# Shaping a minibinder against NADH-quinone oxidoreductase subunit E

Subunit E of NADH-quinone oxidoreductase is part of respiratory complex I, and the version targeted here comes from Bacillota.

The target sequence: MDEQPAGALWVAERKSEVDAILSRYPQKRSAVLPLLHLAQEARGYLAPEDMRVVGELLEMTPSEVSGIASFYALLHHRPKGRYTITLCQNLSCVLAGAEGLSQHLQQRLGIKPGETTPDGLFTLEETHECLASCDGAPALQVNLAYYGRMTAEKVDRLLDELKAAATNGHSEEGGDQRGL

The site is mostly helical. Nonpolar side chains such as I21, L33, P34, I68 and F71 lie alongside the tyrosines Y25 and Y72 and charged residues including E17, R24, R29 and E41.

The starting binder, 65 residues long: SRFEEYDFMAIQLEMYMAVMEDPNADIDAERQKALQEIDNSNFSPALKRERKRMINRMAEILKAQ

A model of the two together, with the target as the first chain:
């Protein structure tokens, strides 16, 4: 009677959300990205069984679902750090200096794209997916937050703020955040 | 809202699938269809501008493939 696929407990745990998504769109396939984002919220990343489960819900093959998922950089296929930094490497961002910013991020974090810092705090990703116009380049996202016109100095400040937020606001410098 | 994000994802996917499923797809026609759907939405004016920019970039990416 219950046809829920094995290994995808989020379908039952978030059934009202799943049903709302499935009923919203005339074409079933229009729900693929919303369902993938819901699966990712529940697991933290997309496992192969999530591709299969979404495919079963939408009458799509797992290969079709996975191909779509691979086009979108905000969908993660491996466990990720607490903050996923996605650097835009499309043509506009490259022309605005994204490669230099990538090298700065790699040096500052001690990791390469696709890797997570040893403390599990940051994952670095790069994408050619369209994120912004030339005026916003070079751009990056941290989870869902967008940051445009980034420089090495702005990146350093952002990383320091994220580290501080992860430690519940602990600050080594007197009065800076608390002095507000 | 969450459903505003989902609705935009659906617009993006419709454009992506139309182009990827048909090697003769008119990418500019699919772009215009997506832009019209954004105009017909309840998105705020600021979100409409941002999401239109994203659709235009997606069209450029798809043409380059």
């Amino acid at each position: 009677m219950d046809e829920q696929p094995a290994g995808a407990l989020w379908v039952a745990e978030r059934k009202s959300e799943v049903d709302a998504i499935l009923s919203r769109y005339p074409q079933k396939r229009s729900a693929v990205l919303p369902l993938l984002h819901l699966a990712q919220e529940a697991r933290g990343y997309l496992a192969p069984e999530d591709m299969r489960v979404v495919g079963e819900l939408l009458e799509m093959t797992p290969s079709e679902v996975s191909g779509i998922a691979s086009f979108y950089a905000l969908l993660h296929h491996r466990p990720k750090g607490r903050y996923t930094i996605t650097l835009c490497q499309n043509l506009s961002c490259v022309l605005a200096g994204a490669e230099g910013l990538s090298q700065h991020l790699q040096q500052r974090l001690g990791i390469k794209p696709g890797e997570t810092t040893p403390d599990g705090l940051f994952t670095l990703e790069e994408t050619h997916e369209c994120l912004a116009s030339c005026d916003g380049a070079p751009a990056l996202q941290v989870n869902l937050a967008y940051y445009g016109r980034m420089t090495a100095e702005k990146v350093d400040r952002l990383l320091d703020e994220l580290k501080a937020a992860a430690t519940n606001g602990h600050s080594e410098e007197g009065g800076d955040q608390r002095g507000l | 809202s969450r459903f505003e994000e989902y609705d935009f994802m659906a617009i993006q996917l419709e454009m992506y699938m139309a182009v990827m499923e048909d090697p003769n797809a008119d990418i500019d026609a699919e772009r215009q269809k997506a832009l019209q759907e954004i105009d017909n939405s309840n998105f705020s004016p600021a979100l409409k501008r941002e999401r239109k920019r994203m659709i235009n970039r997606m069209a450029e990416i798809l043409k380059a493939q």

Its first helix supplies most of the interface, with a small contribution from the third. Each trial mutates the incumbent, the best design so far, and is compared with it. Every structure and effect described here is a prediction, with no binding measurements behind it.

## The middle of the first helix

Trial 1 makes L13T, which is computed to be favorable. The binder's leucine rests against target S30, V32 and I68, and threonine keeps V32 and I68 while letting go of S30. Binder M17 also loses touch with I68. A smaller side chain may fit this spot more comfortably, though the contacts alone do not explain the gain. T13 is carried forward.

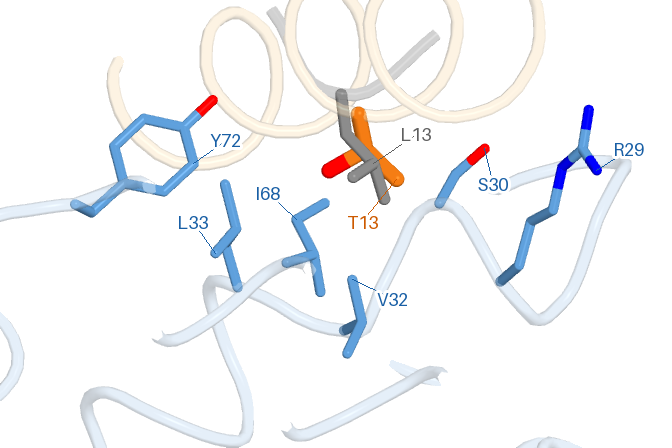
L13T near target S30, V32 and I68, with the old side chain in gray, the new one in orange and target residues in blue. In every panel, a dashed line is a polar contact in that particular model; the discussion ignores those that don't recur across predictions.

In trial 2, M17F is expected to help. The methionine touches only target R29, whereas phenylalanine also reaches M60 and I68. A broad, rigid ring plausibly covers this nonpolar patch better than a flexible chain does. Binder E21 ends up near the like-charged target E64, but the mutation joins the incumbent despite that.

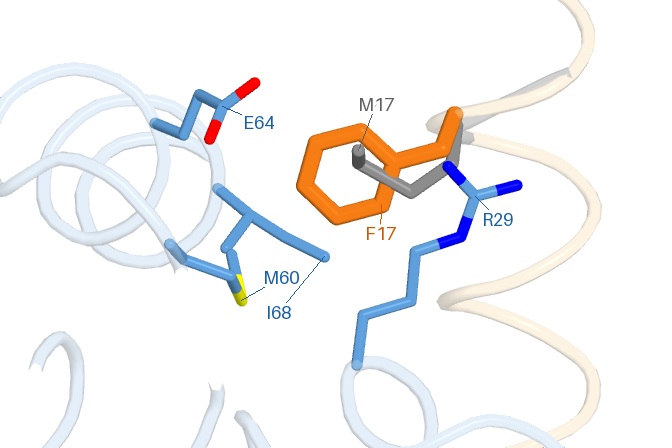
M17F beside target R29, M60, E64 and I68, with the old binder laid onto the new pose.

## Positions off the contact surface

Trial 3 brings R51Y, in the third helix, and the change is computed to be favorable. Neither arginine nor tyrosine makes lasting contact with the target, so the interface offers no explanation. An effect on the binder's own fold is possible. Y51 is kept.

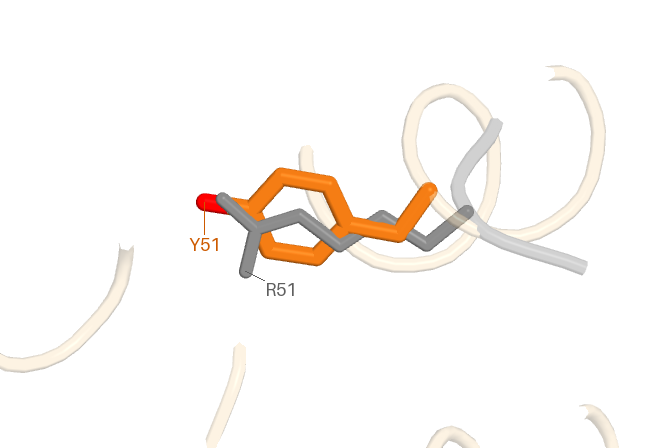
R51Y, with no target residue close enough to be drawn.

M20K, in trial 4, is expected to make little difference. Binder position 20 stays clear of the target with either side chain. Elsewhere, binder E14 gains a salt bridge to target R29 and a hydrogen bond to S30, yet these bring no net advantage. The incumbent retains M20.

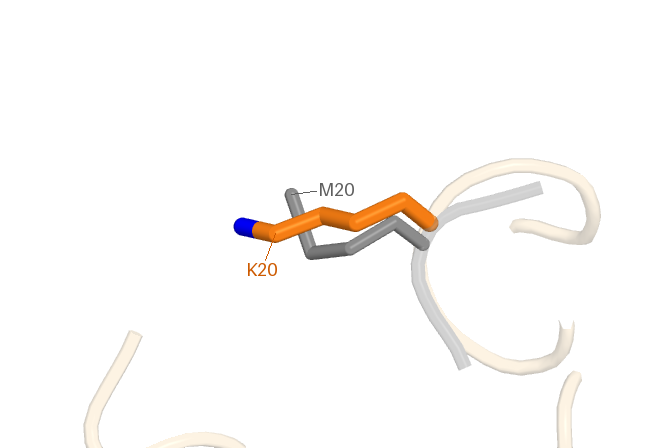
M20K, which has no target residue near enough to show.

## The N-terminal end and its neighbors

Trial 5 tests R2M, which is expected to hurt badly. The binder's arginine forms salt bridges with target E17 and E41, although it also sits near the positive R14. Methionine merely grazes E17, and binder F3 slips off target A20. The charge pairing probably anchors this end of the helix, so R2 stays.

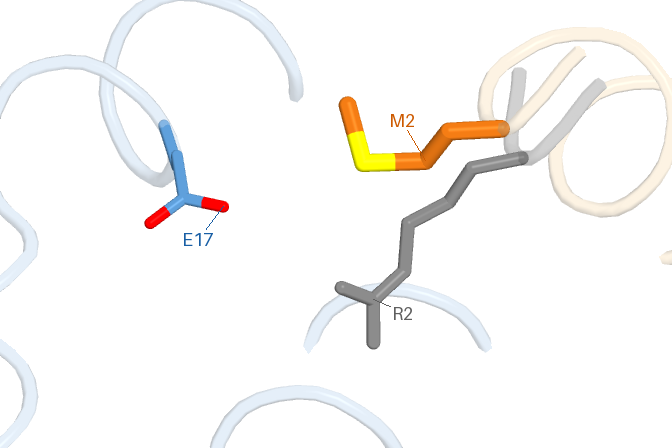
R2M next to target E17, with the old binder laid onto the new pose.

Trial 6 combines Y6F, M9V and F17H, and the set is computed to be strongly unfavorable. In the incumbent, Y6 lies against target I21 and P34 and has a backbone hydrogen bond with Y25. Binder M9 touches target L33 and P34, while F17 covers the patch around M60. The variant loses a hydroxyl, shortens a nonpolar chain and takes on a more polar ring. It cannot be placed reliably on the target, and no one mutation can be blamed. All are dropped.

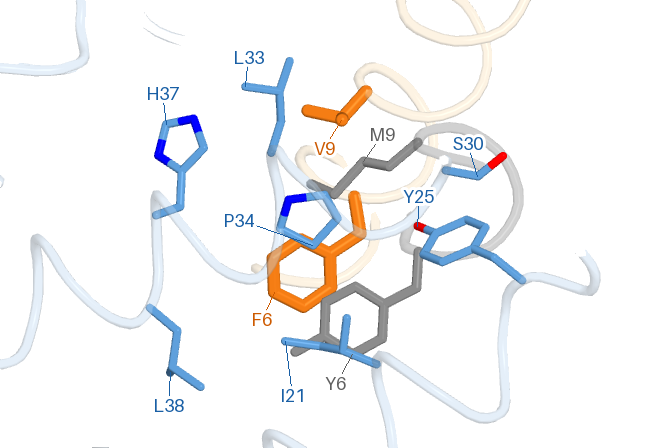
Y6F and M9V among target I21, Y25, L33 and P34.

Trial 7 makes F3W, E4D and I61E, which together are expected to help. The binder's F3 touches target A20 and R24, and the larger tryptophan takes in I21 as well. Position 4 has no persistent contact before or after. On the third helix, E61 keeps the isoleucine's contact with target F71 but brings a negative charge near E129. Wider coverage by the tryptophan is a plausible source of the gain, although no variant isolates it. All three mutations pass into the incumbent.

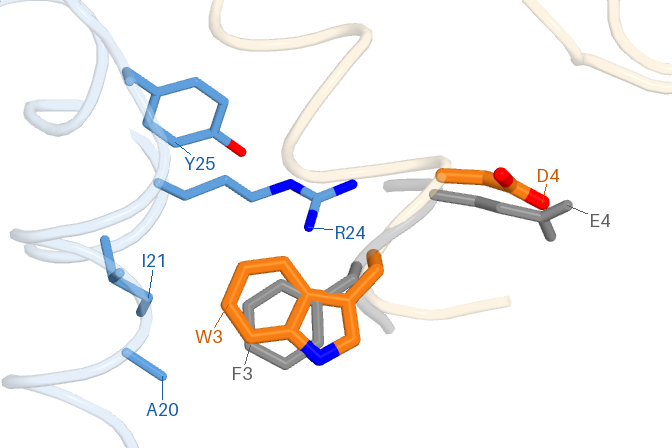
F3W and E4D, shown with target A20, I21, R24 and Y25.

## Around target I68, F71 and Y72

Y16D, the mutation in trial 8, is computed to be highly unfavorable. The binder's tyrosine leans on target I68 and F71 and hydrogen-bonds to the backbone of G67 and I68. Aspartate still touches I68 and finds a hydrogen bond to Y72, but gives up F71 and the backbone bonds.

Nearby contacts shift too: binder T13 trades target I68 for L33, while binder A10 and M20 pick up S30 and I68, respectively. A short, charged side chain seems a poor substitute for a ring that offers both nonpolar surface and a far-reaching hydroxyl. Y16 remains.

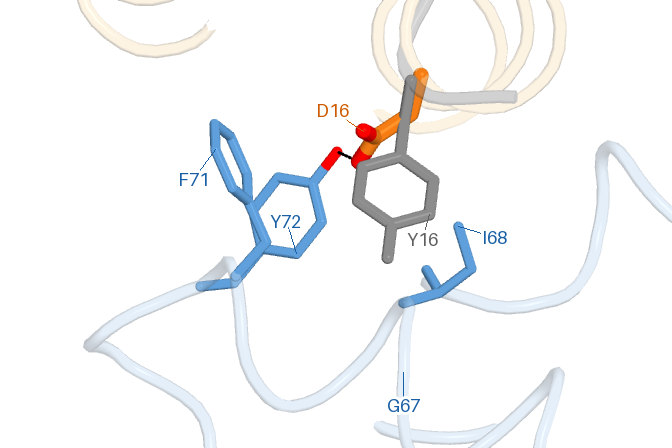
Y16D facing target G67, I68, F71 and Y72.

Trial 9 introduces Q12L, and it is expected to hurt. Both glutamine and leucine rest against target Y72, and in the variant binder M9 and M54 reach that ring too. The extra contact does not account for the decline, though it is possible that this spot suits a polar amide. The incumbent keeps Q12.

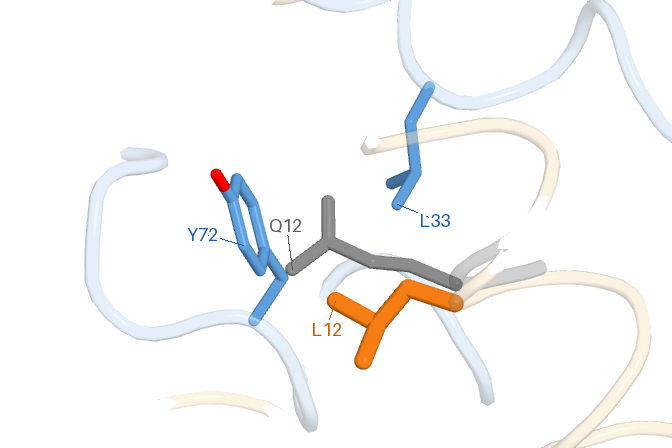
Q12L alongside target L33 and Y72.

## The target arginines R29 and R24

In trial 10, E21D is computed to be roughly neutral. Aspartate preserves the binder's salt bridge to target R29 and remains close to E64, while binder T13 picks up target S30. Either length of acid appears to serve, and E21 is left in place.

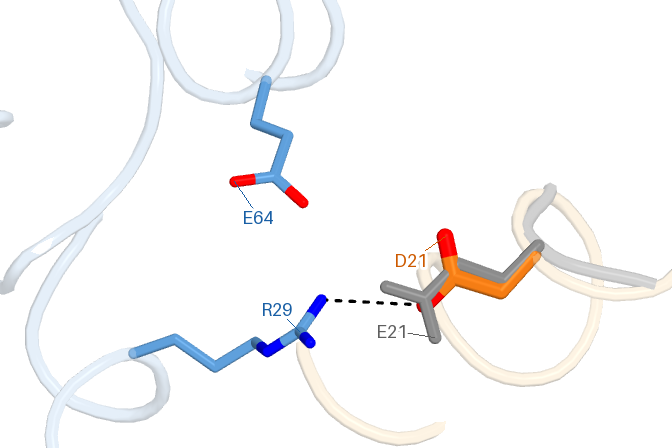
E21D with target R29 and E64.

Trial 11 groups D7W, E21D and L62K, a combination expected to hurt severely. The incumbent's D7 forms a salt bridge with target R24 and hydrogen-bonds with Y25, including through backbone. Binder E21 pairs with target R29, and L62 touches F71. No dependable bound arrangement emerges for the variant, which is discarded. Since E21D alone changes little, suspicion falls on the bulky replacement for D7, the new charge beside target F71, or both.

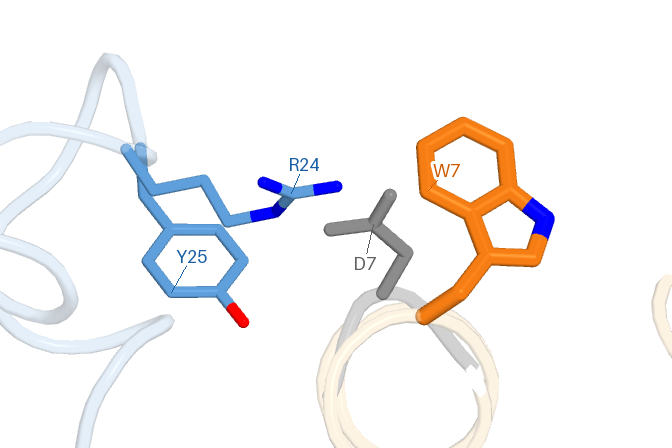
D7W by target R24 and Y25.

For trial 12, the mutations are D7Y, Q12M and F17D, and the result is computed to be very unfavorable. They remove the acid that pairs with target R24, alter the side chain against Y72, and swap the ring on M60 and I68 for a negative charge. The variant's position on the target is too uncertain to read new contacts from, and the individual effects cannot be separated. None is adopted.

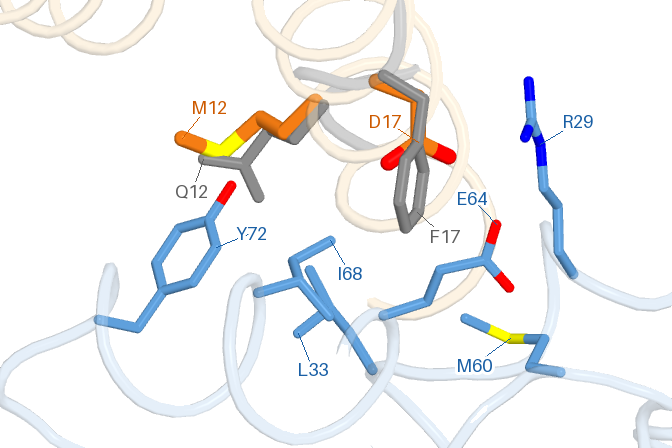
F17D and Q12M near target R29, M60, I68 and Y72, with the variant laid onto the earlier design's pose.

Trial 13 makes F17Q alone, and it is expected to hurt a great deal. Glutamine still reaches target R29 and I68 but misses M60. Binder T13 also loses target I68, and binder Y16 loses its hydrogen bond to that residue's backbone, although binder A10 gains target S30. Together with trial 2, this suggests that phenylalanine both covers the patch and helps seat its neighbors. F17 stays.

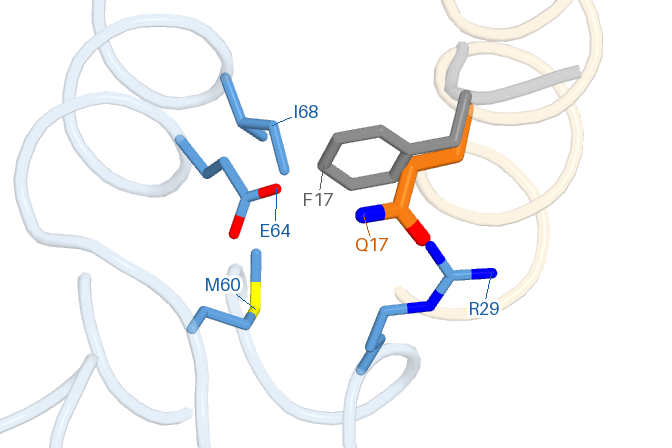
F17Q against target R29, M60, E64 and I68.

With D7I in trial 14, the outcome is computed to be sharply unfavorable. Isoleucine can make neither the salt bridge to target R24 nor the side-chain hydrogen bonding available to aspartate, and it has no lasting target contact. Binder Y6 now touches target R24, but binder R2 loses its salt bridge to E17 and W3 leaves A20. The aspartate appears to hold this whole end of the helix in place, which would also fit trials 11 and 12. D7 is retained.

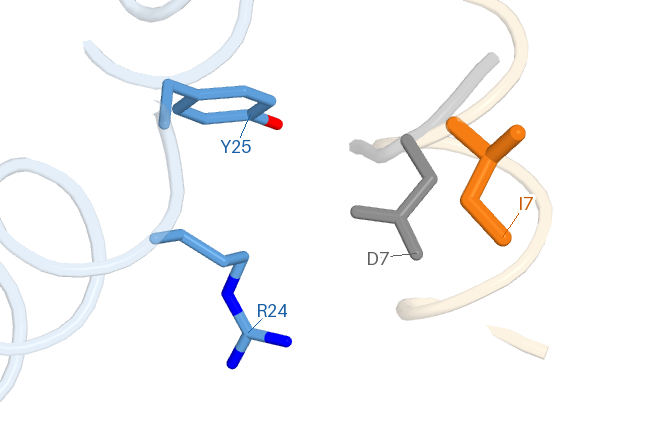
D7I close to target R24 and Y25.

## Along the face of the first helix

Trial 15 joins R2E, M9I and F17M, which are expected to hurt substantially. R2E puts an acid where arginine pairs with target E17 and E41. M9I places a branched side chain where methionine reaches target L33, P34 and H37, and F17M undoes trial 2. The variant has no trustworthy placement and is set aside. Charge repulsion is a reasonable suspect given trial 5, but it is not tested alone.

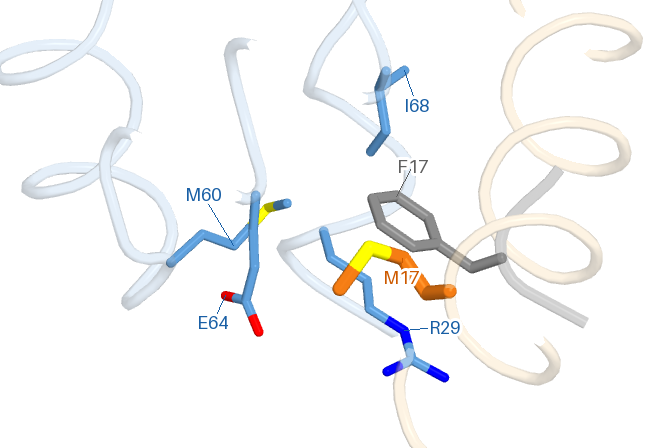
F17M amid target R29, M60, E64 and I68.

In trial 16, Y6E, M9I and T13A are together computed to be markedly unfavorable. The incumbent's Y6 by now hydrogen-bonds to target E17 in addition to its contacts with I21, P34 and Y25, so glutamate would replace the ring and bring like charges together. Isoleucine has less reach than binder M9, and alanine offers target V32 and I68 less surface than T13 does. The modelled complex is too uncertain to show which change matters, and the incumbent stands.

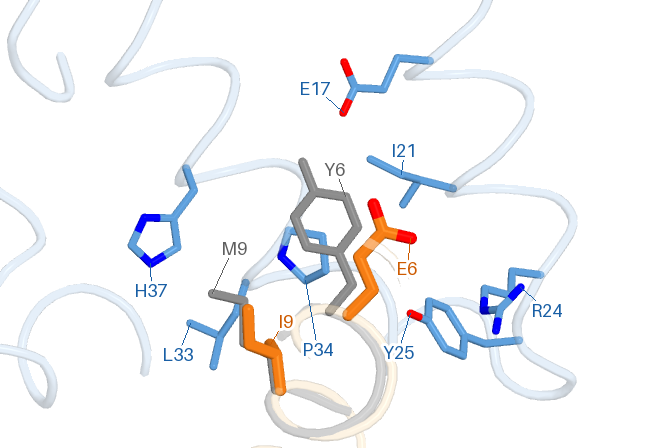
Y6E and M9I near target E17, I21, L33, P34 and H37, with the variant laid onto the earlier design's pose.

## What this target wants

The best design overall carries F3W, E4D, L13T, M17F, R51Y and I61E. It is computed to be far more favorable than the start, with a confidently predicted interface.

Its sequence: SRWDEYDFMAIQTEMYFAVMEDPNADIDAERQKALQEIDNSNFSPALKREYKRMINRMAEELKAQ

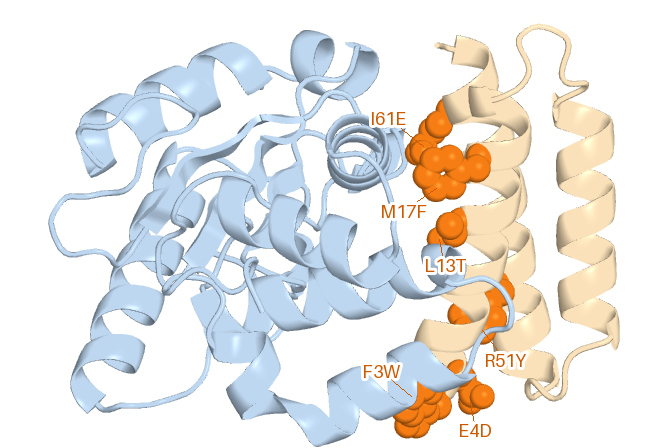
The whole final complex, with the target in pale blue, the binder in pale orange and side chains that differ from the start as orange spheres.

The predictions favor a helix with complementary charges at its N-terminal end: binder R2 for target E17 and E41, and binder D7 for target R24 and Y25. Farther along, they favor aromatic rings, with binder Y16 against target I68 and F71, and F17 across R29, M60 and I68. Threonine is preferred to leucine at binder position 13, and glutamine to leucine at 12, while either acid suits position 21 opposite target R29.

Binder W3, Y6 and M9 cover the target surface from A20 and I21 to P34 and H37, though these positions are only varied in combinations. On the third helix, binder M58, E61 and L62 gather around target F71, and R57 pairs with target E129.

The changes to avoid, by these predictions, are nonpolar replacements for the binder's charges at 2 and 7, and smaller polar replacements for its rings at 16 and 17.